Designing a minibinder against a Ruminobacter acyl-CoA thioester hydrolase

The surface we are looking at belongs to an acyl-CoA thioester hydrolase from Ruminobacter. It consists of a stretch of beta strand, a neighboring helix and the loops beside them, with a mixture of aromatic, aliphatic and charged side chains.

Here is the target sequence, which may be one domain of the enzyme: MSHLYTFESHQKVQFYDCDPMGVVWHGNYLKYLEVARGEFLDFIGYGYRRIRDDGNFFPIVDERMKYLHSLRLGDEFTVVVYLDEYVNRLVHSFEIIRDGEICVKAKTVQVCLPVSGSELSFFMPQGFVNAVEALPGVSEKAGA

And here is our starting minibinder, 64 residues long: SKFTIEEIMEKYDLTTWFDANHNPVGVELELKDESEEFDEDEYEEAEESFAEYLRSQGFKVLIN

Computed backbone of the complex, before any changes:
Amino acid sequence: MSHLYTFESHQKVQFYDCDPMGVVWHGNYLKYLEVARGEFLDFIGYGYRRIRDDGNFFPIVDERMKYLHSLRLGDEFTVVVYLDEYVNRLVHSFEIIRDGEICVKAKTVQVCLPVSGSELSFFMPQGFVNAVEALPGVSEKAGA
Amino acid sequence: SKFTIEEIMEKYDLTTWFDANHNPVGVELELKDESEEFDEDEYEEAEESFAEYLRSQGFKVLIN
């Protein structure tokens, strides 16, 4: 219901994102989410490089996108990243906003897969959990 | 395809689910205007047109 943390990524539609009519290919919206999530994880000090260096992958196991309005060449937009869960799974919700209008809604679920194991971990790495809980307000909201 | 992506989005909100390799494995269309009468034949043509659009981007789309 309520999100644990909110992060904003400011992006712009690039020429190579678009079909010949200047409309963003629907598959390229996944990239906008990936960029925004990567920026958020870097912001908390636990980006994909550290995930790998600590011996883990965070594969996406569920991804859903709802397209409400198309983006076009040259549009500037904000990807709002909402952190929803971080202890057992990493769950984000997303909104892509252009000029105050929600154009896309999305949700992703990631889990922890240790490099040395063949099975998914029940918990996210403790270092990751600690990094998230260092954000203002997160541990208070998660305890509620 | 019967409809362009712009024509579909004028009438419908589009939802796509993806597998772990980012392949679309499901699509759903929902009328923007709830007062419109549901037309199953039009819906099926729009759904197929959306799937064809995704395939044109190089996705392997498994609808139904």

Every structure and binding effect here is a model's prediction, not an experimental finding. Each mutant is made from the best design so far, which we call the incumbent, and is compared with it. Mutations are always in the binder. Our first incumbent is the starting design, which the model cannot place on the target with confidence.

We begin with E36G, and predicted affinity is essentially unchanged. Glycine removes a negative charge from a binder loop and should make it more flexible, but the binder still has no reliable placement. We keep the starting design.

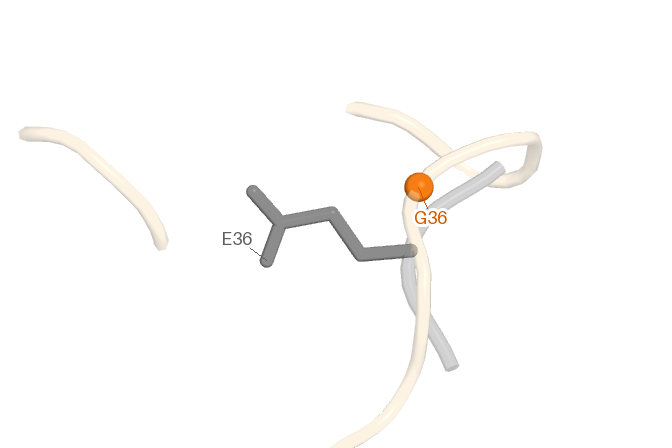
E36G, with no target residue close enough to draw; in the close-ups, the old side chain is gray, the new one orange and target residues blue. Here and below, any dashes link polar atoms that lie close in one sampled model; only those that persist from model to model count as bonds in the text.

Next come T16V in the binder's first strand, K32Y in a loop and L54I in its second helix. This mutant is less likely to bind, by the model. All three mutations are set aside, and with no dependable pose we cannot say which is responsible.

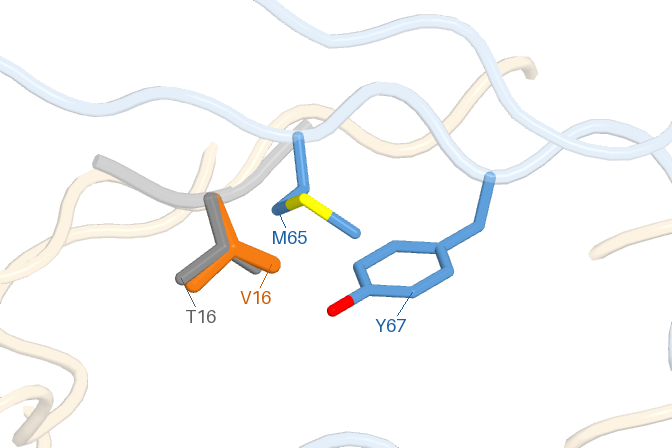
T16V, shown with target residues M65 and Y67.

With S56V, predicted affinity stays about level. A small polar side chain on the second helix becomes a branched hydrophobic one, yet the binder's position remains uncertain, and the incumbent stands.

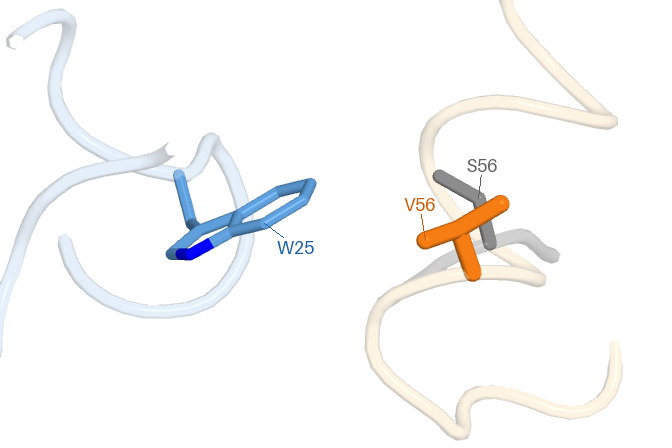
S56V, shown with target residue W25.

L14N also makes little difference to predicted affinity. It swaps a hydrophobic side chain in the first strand for an amide. We do not keep it, and a tie between two poorly placed designs says little about what this position needs.

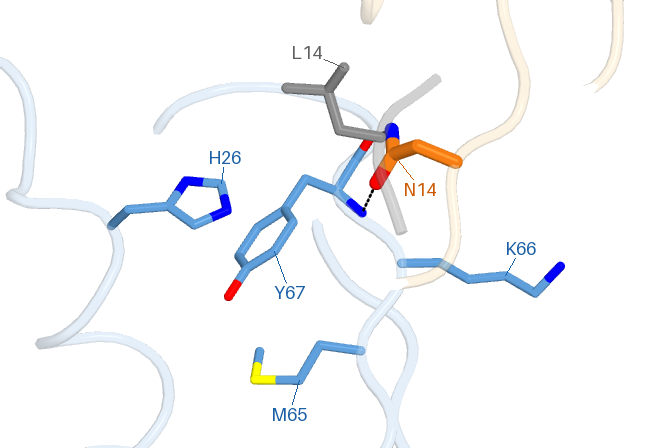
L14N, shown with target residues H26, M65, K66 and Y67.

Now take S1G, D13P and W17H together. Predicted affinity decreases. The first is at the binder's N terminus and the others are in its first strand, where proline would remove a backbone hydrogen-bond donor. That could hurt, but we have no trustworthy contacts to check it against, and all three are dropped.

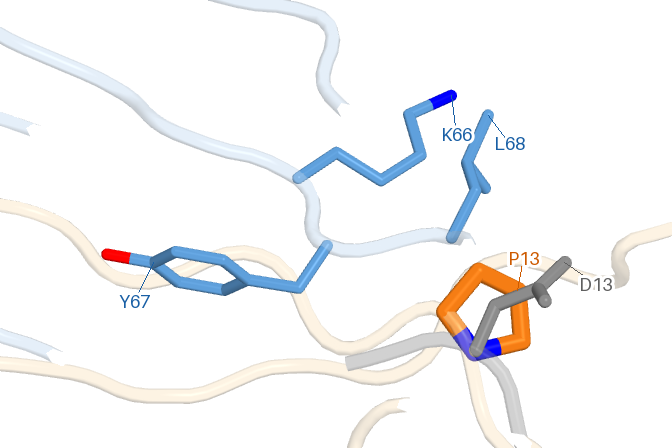
D13P, shown with target residues K66, Y67 and L68.

F18K makes the binder less likely to bind, by the model. An aromatic ring on the first strand gives way to a flexible, charged chain. Neither version docks convincingly, so contacts cannot explain the loss, and phenylalanine stays.

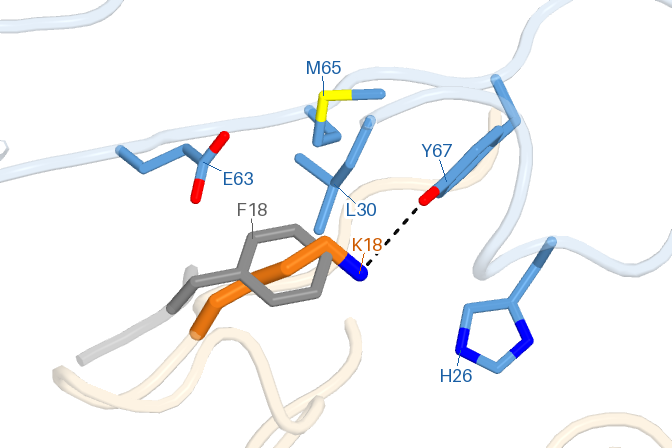
F18K, shown with target residues H26, L30, E63, M65 and Y67.

We return to the second helix with S56I, and predicted affinity hardly moves. This time there is a contact to see: the isoleucine rests against the target's W25, a natural partner for a hydrophobic side chain. It is not enough to displace the starting design.

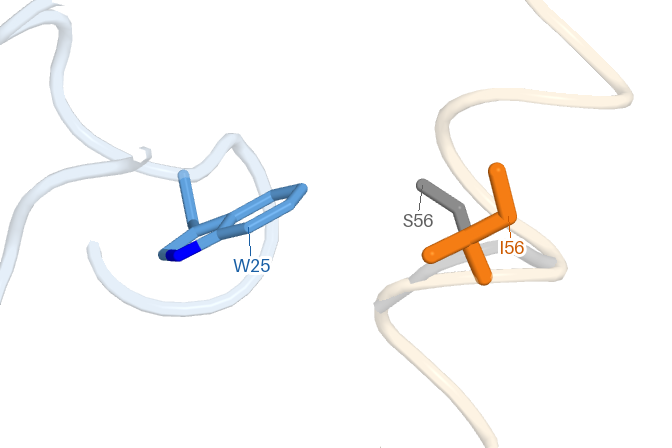
S56I, shown with target residue W25.

For F18W, predicted affinity decreases. Tryptophan keeps the strand position aromatic while adding bulk, but the pose is again too uncertain to supply a reason. The mutation is discarded.

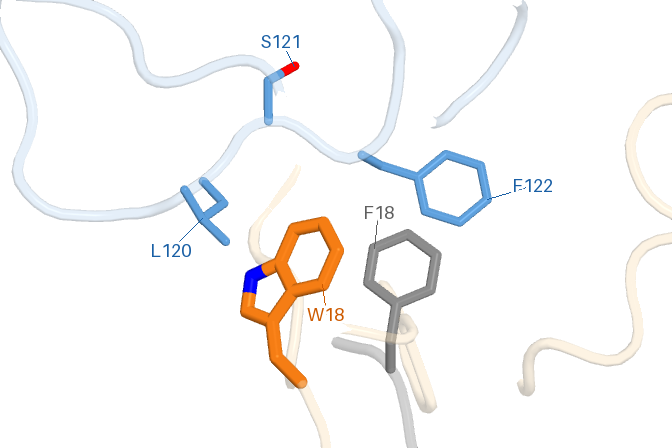
F18W, with the old binder laid onto the mutant's pose, shown with target residues L120, S121 and F122.

The next mutant combines F18M, F50Y and S56E, and it is far more likely to bind, by the model. We now have a confident pose. The binder's M18 lies against the target's E63, and their backbones hydrogen-bond, as paired strands do. On the second helix, Y50 both packs against and hydrogen-bonds to the target's H26, while E56 only grazes the target's W25. Tyrosine offers a hydroxyl that phenylalanine lacks, an attractive explanation, but the mutations arrive together and none can take the credit alone. All three go into the new incumbent.

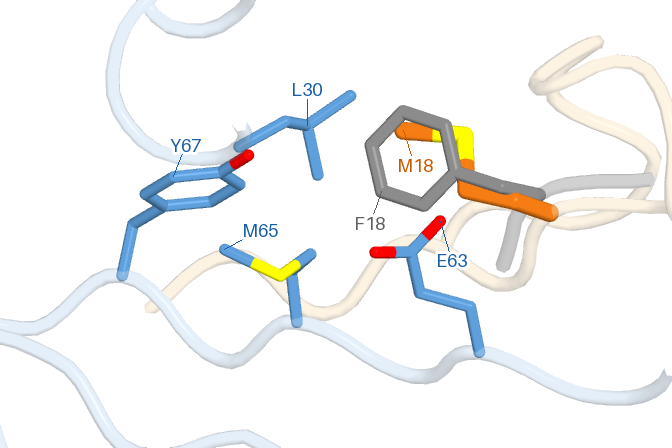
F18M, shown with target residues L30, E63, M65 and Y67.

On that background we try E30Y, Y53F and Q57M. Predicted affinity decreases sharply, and the model can no longer place the binder. In the incumbent, E30 on the second strand forms a salt bridge with the target's K66. The helix residues Y53 and Q57 both lean on the target's W25 and hydrogen-bond to its backbone, Y53 at H26 and Q57 at H26 and G27. Each mutation removes the charged or polar group involved, so any of them could contribute. We keep none.

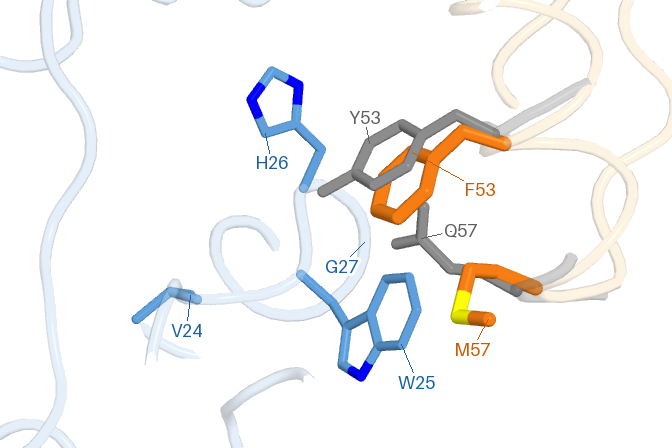
Q57M and Y53F, with the mutant laid onto the earlier design's pose, shown with target residues V24, W25, H26 and G27.

K32F, on its own, leaves the binder much less likely to bind, by the model. From its loop, the lysine hydrogen-bonds to the backbone of the target's L68. Phenylalanine has no side-chain donor to offer, and the pose becomes unreliable. We can infer that this polar anchor matters, and we retain the lysine.

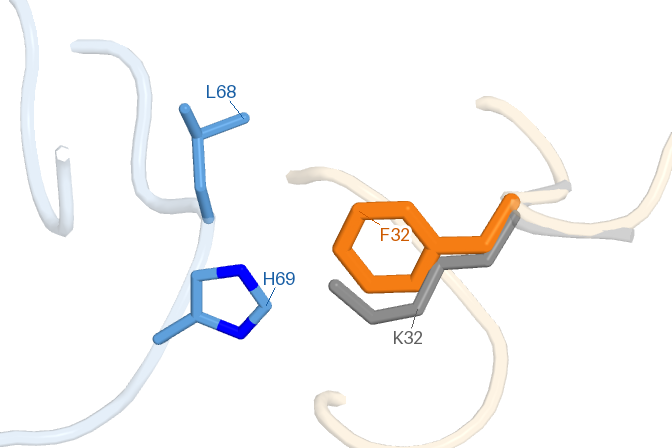
K32F, with the mutant laid onto the earlier design's pose, shown with target residues L68 and H69.

With W17D, E56D and Q57L, predicted affinity decreases. On the strand, D17 forms a salt bridge with the target's R64, where tryptophan used to pack. On the helix, D56 loses the faint touch on the target's W25, and L57 still meets W25 but gives up glutamine's hydrogen bonds to the backbone of H26 and G27. The binder's H22 also parts from the target's L30. The new salt bridge apparently cannot pay for these losses, and the incumbent remains.

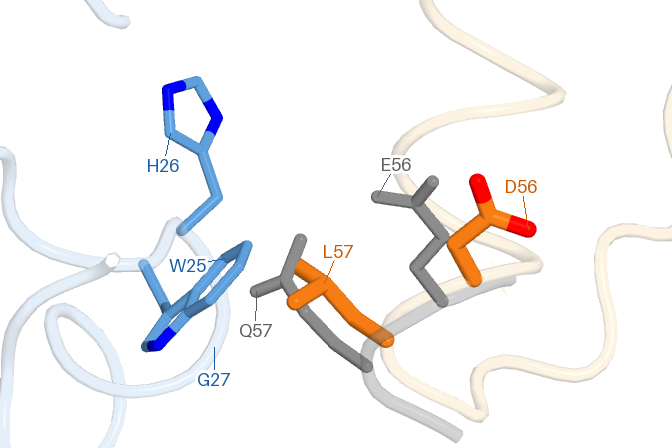
Q57L and E56D, shown with target residues W25, H26 and G27.

Now consider M9N, M18N and Y53F. The model finds this mutant far less likely to bind and cannot settle on a pose. In the incumbent, M9 reaches from the first helix to the target's Y67, L68 and H69, and M18 packs against the target's E63. Asparagine is shorter and more polar, probably a poor substitute in both places, and Y53F again removes the hydroxyl that bonds to the target's backbone. We cannot separate these effects, and we reject the set.

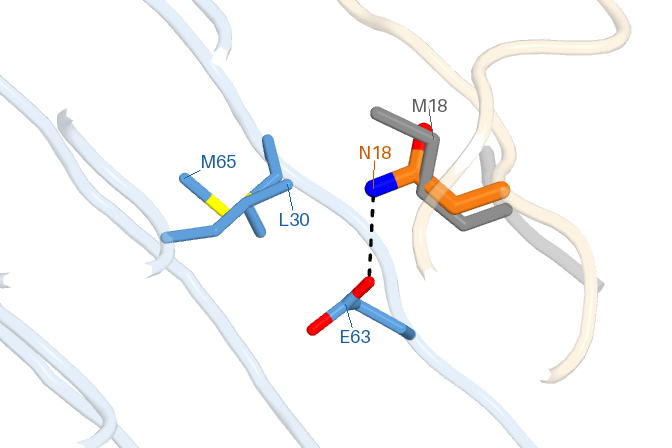
M18N, shown with target residues L30, E63 and M65.

M18F restores the original strand residue, and predicted affinity increases. Phenylalanine keeps methionine's packing and backbone hydrogen bond with the target's E63, and it also reaches the target's L30 and M65. The ring seems to cover this hydrophobic patch more fully. This becomes the incumbent, and it tells us that the earlier leap did not need F18M: F50Y and S56E suffice between them.

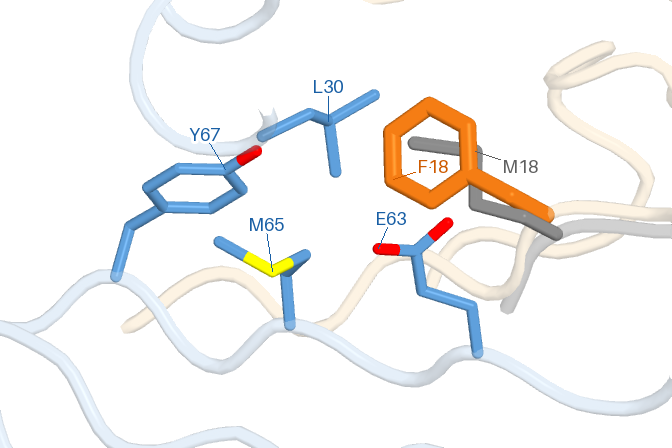
M18F, shown with target residues L30, E63, M65 and Y67.

Y53D brings a large decrease in predicted affinity. The aspartate still touches the target's W25, but tyrosine's packing against H26 and its hydrogen bond to that residue's backbone are gone. A new contact between the binder's D13 and the target's K66 does not compensate. A short, charged side chain probably cannot do the work of both a ring and a hydroxyl, so tyrosine stays.

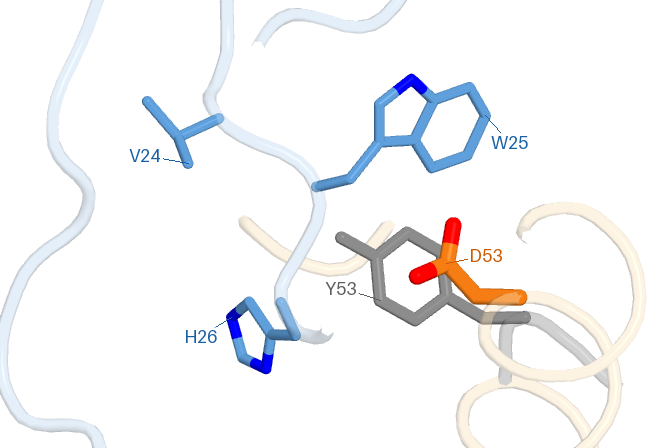
Y53D, shown with target residues V24, W25 and H26.

D13N, L14E and F18V all fall in the first strand. Together they make the binder far less likely to bind, by the model, and its placement becomes doubtful. In the incumbent, D13 touches the target's L68, L14 packs and pairs with its Y67, and F18 covers L30, E63 and M65. Charging position 14 and shrinking position 18 could each spoil that packing, though neither is tested alone here. The incumbent stands.

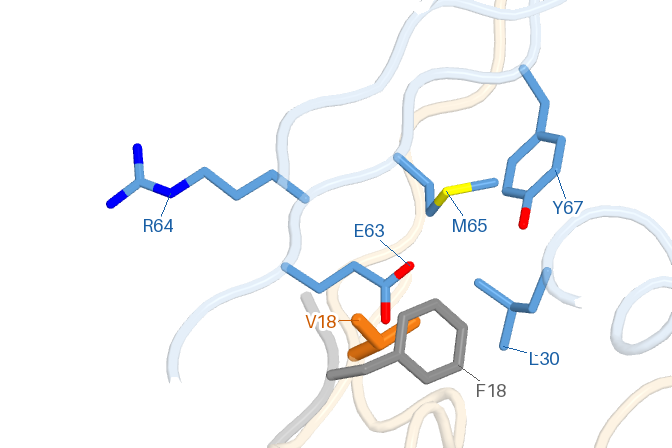
F18V, shown with target residues L30, E63, R64, M65 and Y67.

We try T16V by itself, and predicted affinity increases. The backbone hydrogen bond to the target's M65 is preserved, and valine adds packing against the target's Y67. It has nearly the shape of threonine, with a methyl in place of the hydroxyl, which probably suits an aromatic neighbor. We carry it forward. Recall that T16V appeared earlier in a losing mutant, with other mutations and no reliable pose; that result was a poor guide to its effect here.

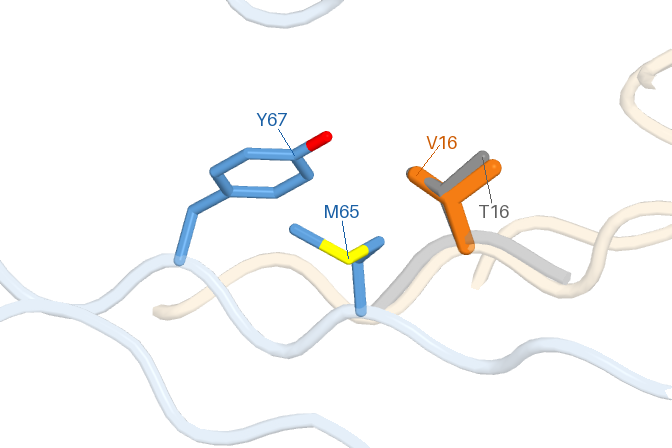
T16V, shown with target residues M65 and Y67.

With L14R, predicted affinity decreases steeply. Locally, little looks amiss: arginine keeps leucine's packing and backbone pairing with the target's Y67 and adds a hydrogen bond to that residue's backbone. The binder's D13 also gains contact with the target's K66, and its H22 with L30 and E63. But on the first helix, I5 loses the target's H26, and E6 loses both its packing on V23 and its salt bridge with R72. The long, charged side chain may displace that helix, costing more than it gains. We keep leucine.

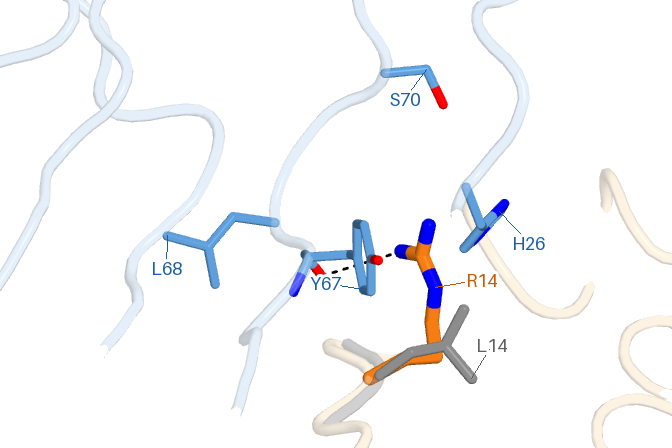
L14R, shown with target residues H26, Y67, L68 and S70.

Our best design therefore carries T16V, F50Y and S56E. It has a confident predicted interface and is far more likely to bind than the starting design, by the model.

Here is its sequence: SKFTIEEIMEKYDLTVWFDANHNPVGVELELKDESEEFDEDEYEEAEESYAEYLREQGFKVLIN

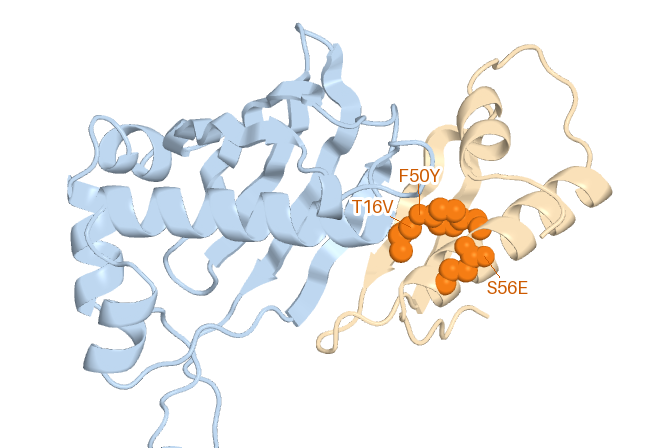
The whole final complex, with the target pale blue, the binder pale orange and the side chains that differ from the start as orange spheres.

So what does this target want? The predictions favor a binder strand that pairs with its own, with binder positions 14, 16 and 18 bonding to the backbone of the target's Y67, M65 and E63. Those positions do best with hydrophobic side chains: leucine at 14 and valine at 16 against Y67, and phenylalanine at 18 over L30 and M65.

Around the target's W25, H26 and G27, the predictions favor side chains that can both pack and hydrogen-bond, namely the binder's Y50, Y53 and Q57. The support is most direct for Y53, since the others change only in combination, as does E56, which has little contact of its own. The binder's K32 supplies a donor to the backbone of the target's L68. The modelled interface is completed by I5 and M9 packing from the first helix, and by salt bridges from the binder's E6 and E30 to the target's R72 and K66.

The predictions argue against putting charge at binder positions 14 and 18, replacing the tyrosine at 53 with a short acid, or trading side chains that bond to the target's backbone for purely hydrophobic ones. A new hydrogen bond or salt bridge is not expected to help if it comes at the cost of the contacts already holding the binder in place.